# Nanobody mutations against a bacterial DUF4911 domain-containing protein

Target, DUF4911 domain-containing protein: MREIKARIILLKLPVPKIGLFTALMDGSGRNAVVRTKEKKKDLVYVIATPDTYERTLEVLNYIKRHIPELEILGEVSSEELDIG

Starting nanobody (numbered sequentially, not by an antibody scheme): QVQLVESGGGSVQAGGSLRLSCAASGKFSELKTMGWFRQAPGKEREGVAALLLKFGWTYYADSVKGRFTVSLDNAKNTVYLQMNSLKPEDTALYYCAASKEFTLSLTDLENWDYWGQGTQVTVSA

This is the structural model for those sequences.
């Protein structure tokens, strides 16, 4: 049995750009799941697997060219997702 | 195998600036992330700043954002830490570190494969 741990990237971007961000993520393949943080509207989680993590970083790099305001804040644990 | 050598440490008064350098030798092509950590007397080693080499992305501990800048000279395989508006609480032994993986975590020290010996930064009031 292999253990699969999510690789979760926390981002910040302007609220009006979240729709564009999501569309760009969806259009690049199914590398990661996008989820807004419930209590901070300008914060977004990008949820990848170990297998898709590096591809997801490449996609985020591409998206930064189109949304220069995008900030990559760091990697967070799955426990943070459970809190919201 | 990679070796990391720090330089540029020293003593400075509060409000001053220093620039640390970290030269990497050996198999530089296997590195994906380089960064800076620090350890003050009696405290745990903490992450300061990092740079993802392929993407040029930088990230910082909250305590240093806006004051410290990490950068890369790719031709010299050297990462710098420019430290401005220094405070006495920045006093620490500063370590260069490198990872064979893309890491966005300054807290998971196991993700960092190579470490330098450290260079001392002392900031007097």
């Amino acid at each position: 049995m292999r253990e699969i741990k999510a690789r979760i990237i926390l981002l910040k971007l302007p609220v009006p750009k979240i729709g564009l961000f999501t569309a760009l993520m969806d259009g690049s393949g199914r590398n990661a799941v996008v989820r807004t943080k419930e209590k901070k509207k300008d914060l977004v989680y990008v949820i990848a697997t170990p297998d898709t993590y590096e591809r997801t970083l490449e996609v985020l790099n591409y998206i930064k060219r189109h949304i220069p305001e995008l900030e990559i804040l760091g990697e967070v644990s799955s426990e943070e997702l459970d809190i919201g | 195998q990679v070796q990391l050598v720090e330089s540029g440490g020293g003593s400075v008064q509060a409000g001053g600036s220093l620039r640390l350098s970290c030269a990497a030798s050996g198999k530089f092509s296997e590195l994906k992330t380089m960064g800076w950590f620090r350890q003050a007397p009696g405290k745990e080693r903490e992450g300061v700043a990092a740079l993802l080499l392929k993407f040029g992305w930088t990230y910082y501990a909250d305590s240093v954002k806006g004051r410290f800048t990490v950068s890369l000279d790719n031709a010299k395989n050297t990462v710098y830490l420019q430290m401005n508006s220094l405070k006495p609480e920045d006093t620490a032994l500063y370590y260069c570190a490198a990872s064979k993986e893309f890491t966005l975590s300054l807290t998971d020290l196991e993700n960092w494969d190579y470490w330098g010996q450290g260079t001392q930064v002392t900031v007097s009031a």

Every structure and binding outcome described here was computed, and none was measured.

## 1. F55L+L104I

In the binder's CDR2, F55 lay against target L57, E58 and N61. In CDR3, L104 contacted target I9, I72, G74 and E75, forming a backbone hydrogen bond with E75. The double mutant was predicted to be strongly affinity-reducing. It had no reliable placement on the target. A smaller side chain at 55 or branching near the backbone at 104 may have spoiled the fit.

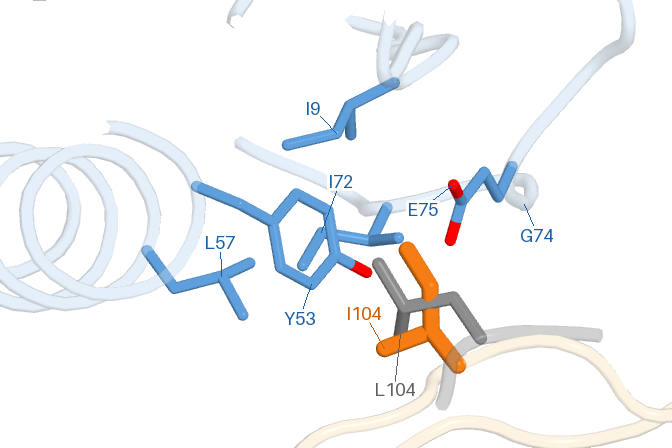
L104I near target I9, I72, G74 and E75, with the old side chain gray, the new one orange and target residues blue. These views use one predicted model apiece and draw its polar contacts as dashes; the description keeps to bonds found in a majority of the models.

## 2. K54R+Y59H+N111K

Binder K54 formed a salt bridge with target E58, while Y59 and N111 had no persistent contacts. Predicted affinity roughly matched that of the incumbent, still the starting design, which was retained. R54 kept the bridge and H59 hydrogen-bonded to the backbone of target L73. However, K111 placed a positive charge near target R7, and binder L104 lost its backbone bond, so gains and losses may have cancelled.

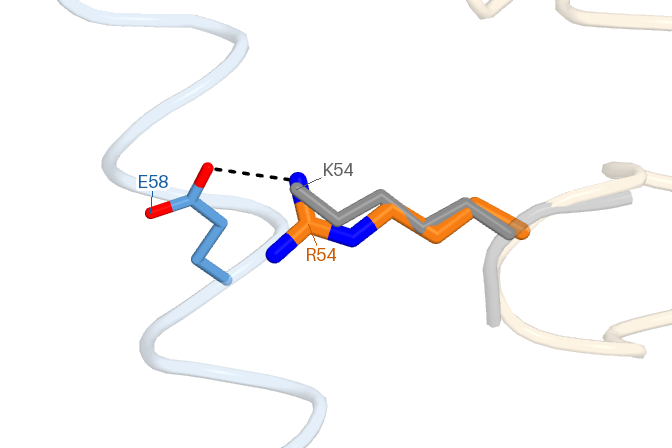
K54R beside target E58.

## 3. K54P+L104V

These mutations replaced the lysine paired with target E58 and the leucine beside target I72 and G74. The variant's modelled binding fell far below the incumbent's. Its pose was uncertain. Proline cannot form a salt bridge and constrains the loop, while valine has less reach than leucine; either could have contributed.

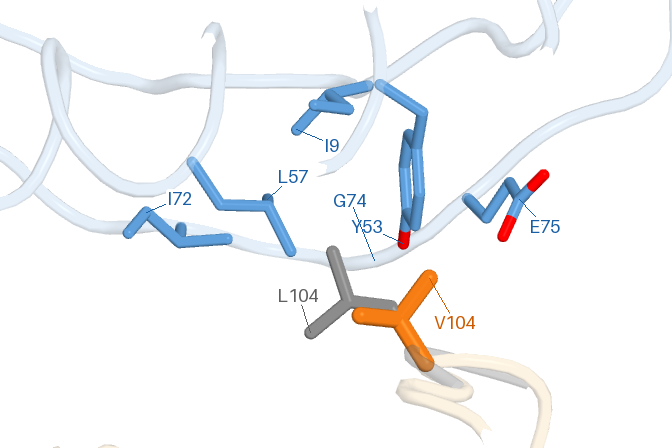
L104V laid onto the earlier pose, near target I9, I72 and G74.

## 4. L52M+W57M+F102Y+L104D

Binder L52 only grazed target L57, whereas W57 spanned target L57, L60, N61, K64 and I72 and hydrogen-bonded to N61. Binder F102 rested on target E54 and L57, and L104 on the strand around G74. The mutant was classed as strongly affinity-reducing in the prediction, and no dependable pose emerged. Losing the broad ring at 57 and putting a charge in a largely nonpolar site at 104 were plausible causes.

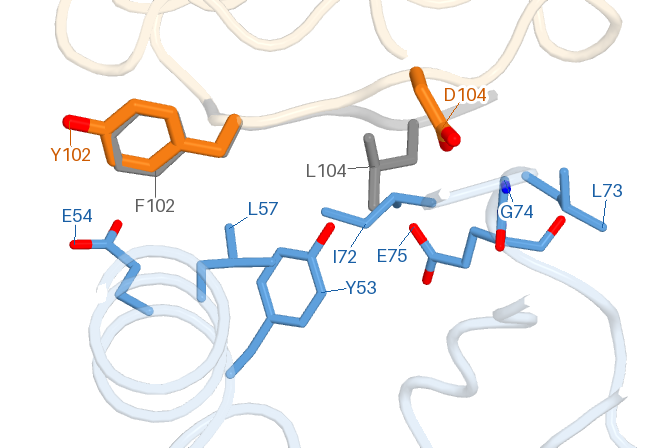
L104D+F102Y laid onto the earlier pose, near target E54, L57, I72 and E75.

## 5. K32Y+L104Y

Binder K32, in CDR1, formed a salt bridge with target E54, and L104 lay by target I9 and I72. Computed affinity decreased sharply relative to the incumbent. The interface could not be resolved. Tyrosine removed the charge at 32 and may have been too bulky at 104.

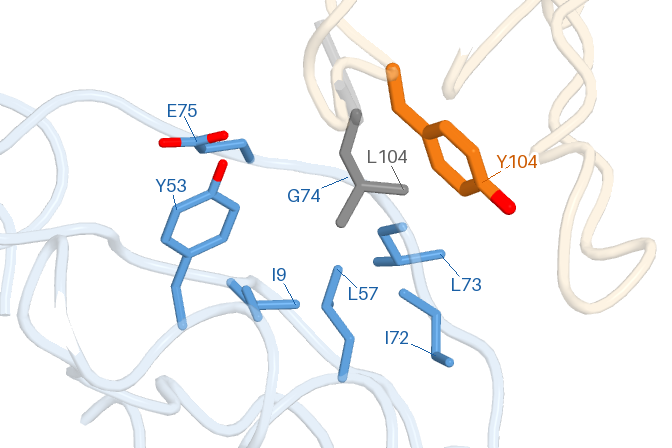
L104Y near target I9, I72, G74 and E75.

## 6. K32L+W57M+L104R

This step changed the binder's partner for target E54, its tryptophan over target L57 and N61, and its leucine beside target I72. The variant was predicted to underperform the incumbent. Without a trustworthy pose, the loss could not be assigned, although methionine again lacked a ring and arginine brought charge to a hydrophobic contact.

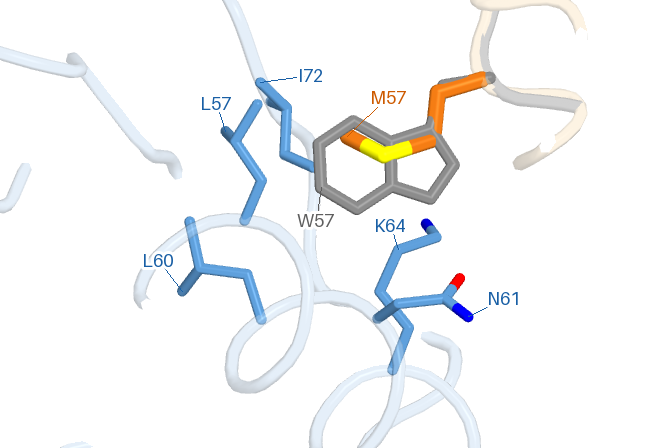
W57M laid onto the earlier pose, near target L57, L60, N61, K64 and I72.

## 7. L52A+F55L

Binder L52 brushed target L57, and F55 covered L57, E58 and N61. The prediction classed this mutant as strongly affinity-reducing. Its position on the target was ill defined. Both side chains became smaller, probably leaving less nonpolar surface against the target helix.

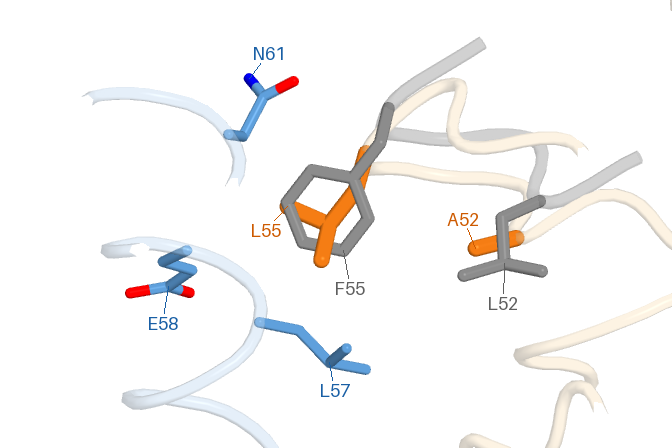
F55L+L52A near target L57, E58 and N61.

## 8. F55L+F102L

Both binder phenylalanines touched target L57, with F55 also reaching E58 and N61, and F102 reaching E54. With leucine at both positions, expected affinity decreased relative to the incumbent. No binding mode was well supported, suggesting that hydrophobicity alone could not replace at least one of these flat rings.

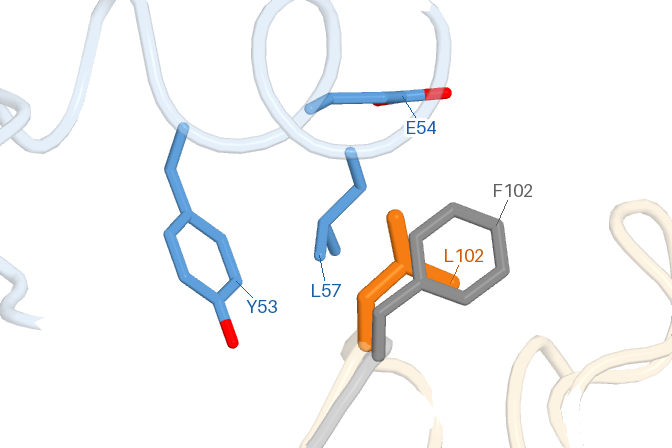
F102L near target Y53, E54 and L57.

## 9. F55Y+F102I+L104V

Binder F55 and F102 met the target helix around L57, while L104 met the strand around G74. The variant's predicted binding greatly underperformed the incumbent's, and its placement was unreliable. A ring survived at 55, but the added hydroxyl could not be judged apart from the two β-branched replacements in CDR3.

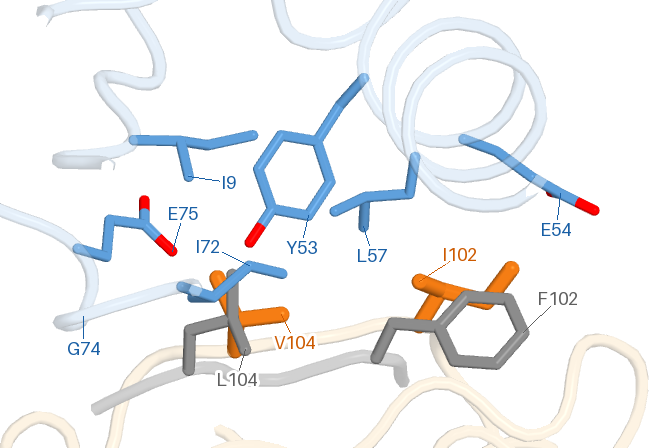
L104V+F102I near target E54, L57, I72 and G74.

## 10. L52T+W57F+S99A+F102H

Binder L52 made a marginal contact with target L57, and S99 had no stable partner. W57 covered the patch around target N61, and F102 touched target E54 and L57. The mutant was predicted to be about affinity-neutral and was not adopted.

F57 covered the same patch without the hydrogen bond to N61, and H102 added hydrogen bonds to target Y53 and E54. T52 and A99 made no lasting contacts. Binder K65 gained a salt bridge to target E71, while K32 lost its bridge. Rings at 57 and 102 apparently preserved the fit as polar contacts were traded.

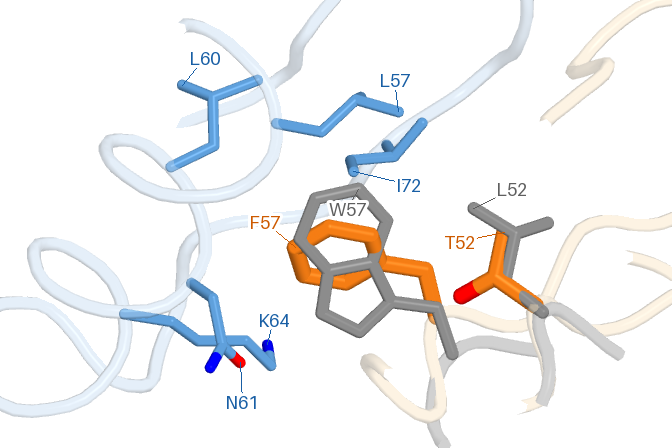
W57F+L52T near target L57, L60, N61, K64 and I72.

## 11. K32N+L52F+L104M

Binder K32 paired with target E54, L52 skimmed target L57, and L104 bonded to the backbone of target E75. Predicted affinity increased, and this variant became the incumbent.

The binder shifted. M104 now lay against target L73 and bonded to its backbone, while binder F102 made the backbone bond to E75. N32 had no regular contact, but binder K54 switched from target E58 to E54, and Y59 settled against target E71 and L73. F52 still only skimmed L57. The new alignment along the target strand may explain the gain, although no mutation was isolated.

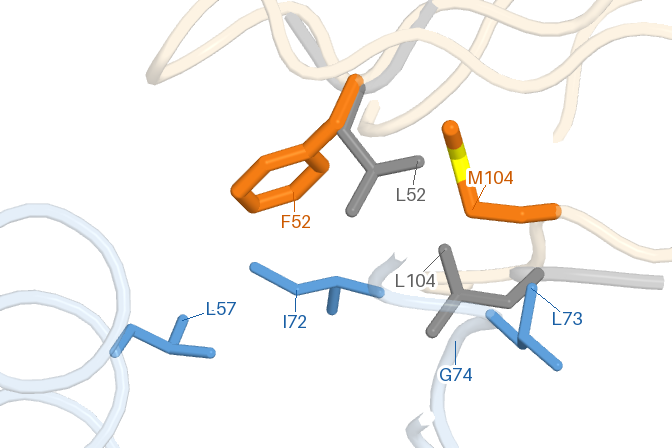
L104M+L52F near target L57, I72, L73 and G74, with the old binder laid onto the new pose.

## 12. Y59H+F102H+M104L+S105L

Binder Y59 contacted target E71 and L73, and F102 contacted target L57, I72, G74 and the E75 backbone. M104 bonded to target L73, which S105 scarcely reached. The variant's modelled binding outperformed the incumbent's, and all four mutations were carried forward.

H59 hydrogen-bonded to target E71 while still touching L73. H102 rested against and hydrogen-bonded to target Y53, keeping the E75 bond. L104 and L105 both contacted L73 and bonded to its backbone. Added polar bonds and fuller coverage of L73 probably contributed together.

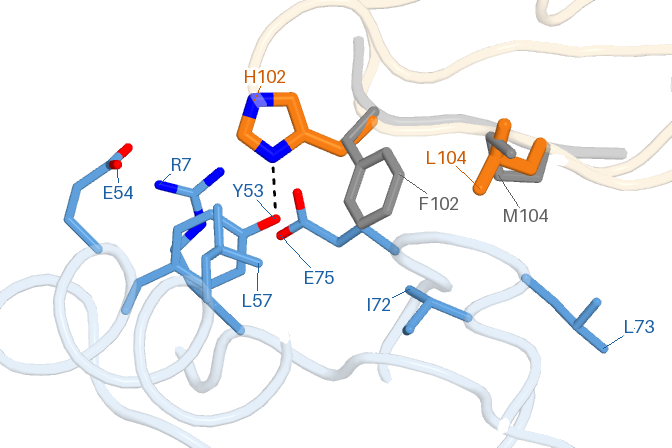
F102H+M104L near target Y53, L73 and E75.

## 13. F52V+H59A

Binder F52 no longer had a consistent contact, whereas H59 engaged target E71 and L73. The mutant was computed to be strongly affinity-reducing.

The pose moved, leaving A59 only grazing target L73 and G74, and V52 without a partner. Binder H102 gained contacts with target E54 and L57, but K54 lost its salt bridge and W57 its bond to target N61. Removing the histidine likely loosened CDR2, though F52 may also have supported the loop.

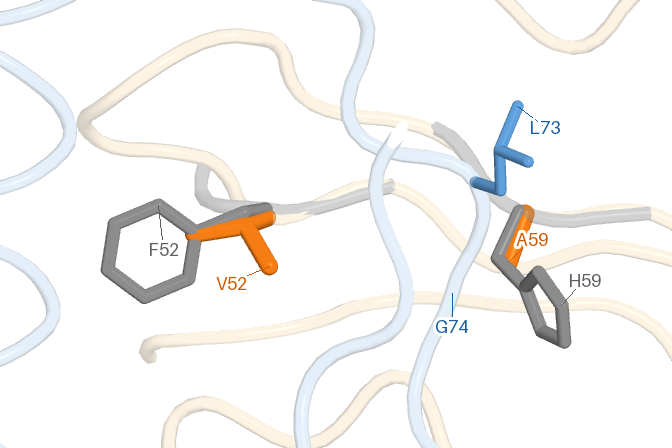
H59A+F52V near target L73 and G74, with the old binder laid onto the new pose.

## 14. K54R+L105M

Binder K54 formed a salt bridge with target E54, and L105 lay against target L73. Expected affinity increased, making this variant the incumbent.

R54 bridged both target E54 and E58. M105 kept the backbone bond to L73 and extended to target G74 and V76, while binder L104 gained contact with target I72. Arginine's broad charged group and methionine's reach could each have helped, although K54R had brought no net gain in the different setting of step 2.

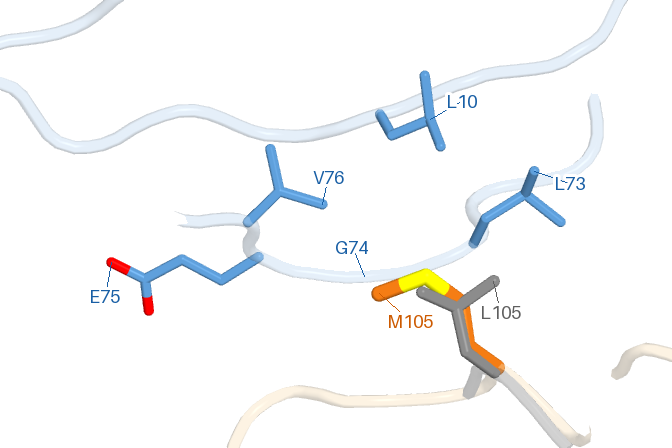
L105M near target L73, G74 and V76.

## 15. W57Y+H59P

Binder W57 hydrogen-bonded to target N61 amid its nonpolar contacts, and H59 to target E71. The variant was predicted to bind far more weakly than the incumbent. No credible pose was obtained. Proline removed a hydrogen-bonding side chain and may have distorted the binder's backbone, obscuring the effect of tyrosine.

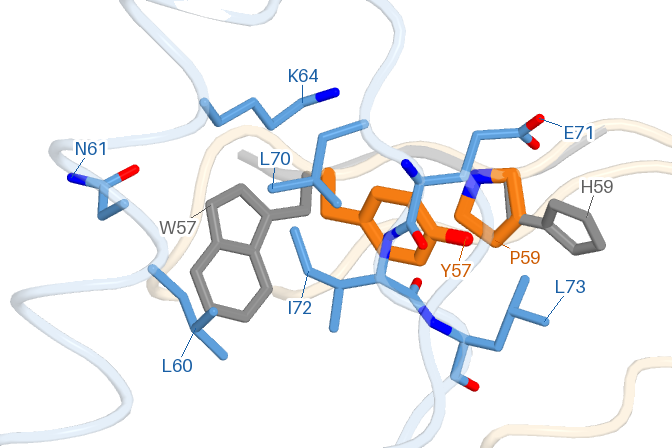
W57Y+H59P laid onto the earlier pose, near target N61, E71 and L73.

## 16. W57Y+H59K+T103I

Binder W57 and H59 engaged the target around N61 and E71, respectively, while T103 lightly touched target L73 and G74. The predicted classification was strongly affinity-reducing, with the pose unresolved. Lysine could in principle pair with E71, but it lacks histidine's ring. Since phenylalanine had been tolerated at 57 in step 10, the tyrosine hydroxyl was another possible liability.

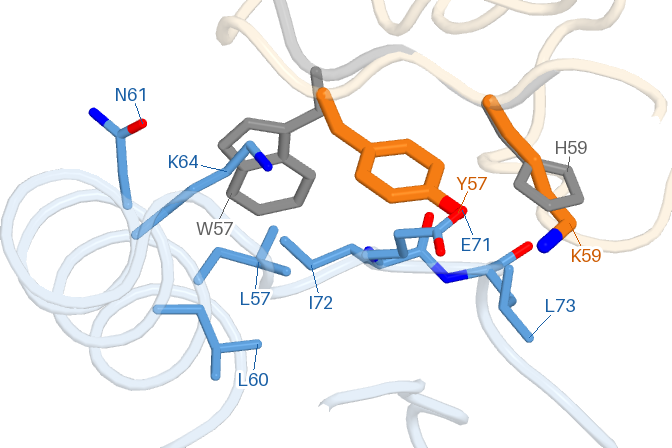
W57Y+H59K laid onto the earlier pose, near target L57, N61, E71 and L73.

## 17. F55V+W57Y+H102S+L104D

Binder F55 and W57 covered the target helix around L57 and N61. H102 engaged target Y53 and E75, and L104 engaged I72 and L73. Modelled affinity dropped steeply relative to the incumbent, and the binder could not be placed with confidence. Two rings were removed and a charge was introduced at a nonpolar contact, so several causes were possible.

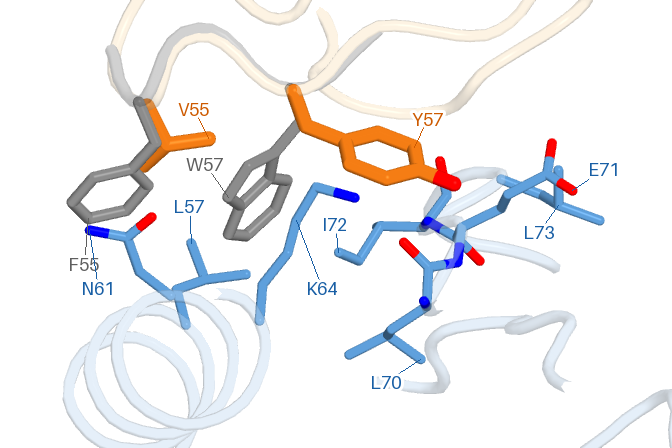
W57Y+F55V laid onto the earlier pose, near target L57, N61, K64 and I72.

## Final design and target preferences

The best design came from step 14 and carried K32N+L52F+K54R+Y59H+F102H+S105M, with leucine restored at 104. It had a confidently modelled interface and was predicted to bind far better than the starting nanobody.

Final sequence: QVQLVESGGGSVQAGGSLRLSCAASGKFSELNTMGWFRQAPGKEREGVAALFLRFGWTHYADSVKGRFTVSLDNAKNTVYLQMNSLKPEDTALYYCAASKEHTLMLTDLENWDYWGQGTQVTVSA

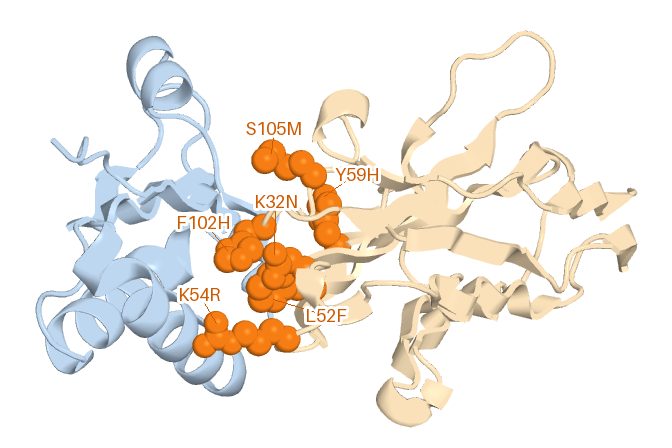
The final complex, with the target pale blue, the binder pale orange and side chains differing from the start as orange spheres.

Along the target helix, the predictions favored binder F55 and W57 over the patch around L57 and N61, with phenylalanine a tolerated substitute at 57. They also favored a positive residue at binder position 54, ultimately arginine, facing target E54 and E58, and histidine at 102 against target Y53.

Along the target strand, they favored binder H59 bonding to E71, which framework K65 also engaged through a salt bridge. Leucine or methionine suited binder positions 104 and 105, covering target L73 while the CDR3 backbone bonded to L73 and E75.

The predictions disfavored variants that replaced F55, put methionine or tyrosine at 57, removed the ring at 59 or 102, introduced proline at 54, or placed charged, aromatic or β-branched residues at 104. Because every step combined mutations, these preferences remain inferences from groups of changes.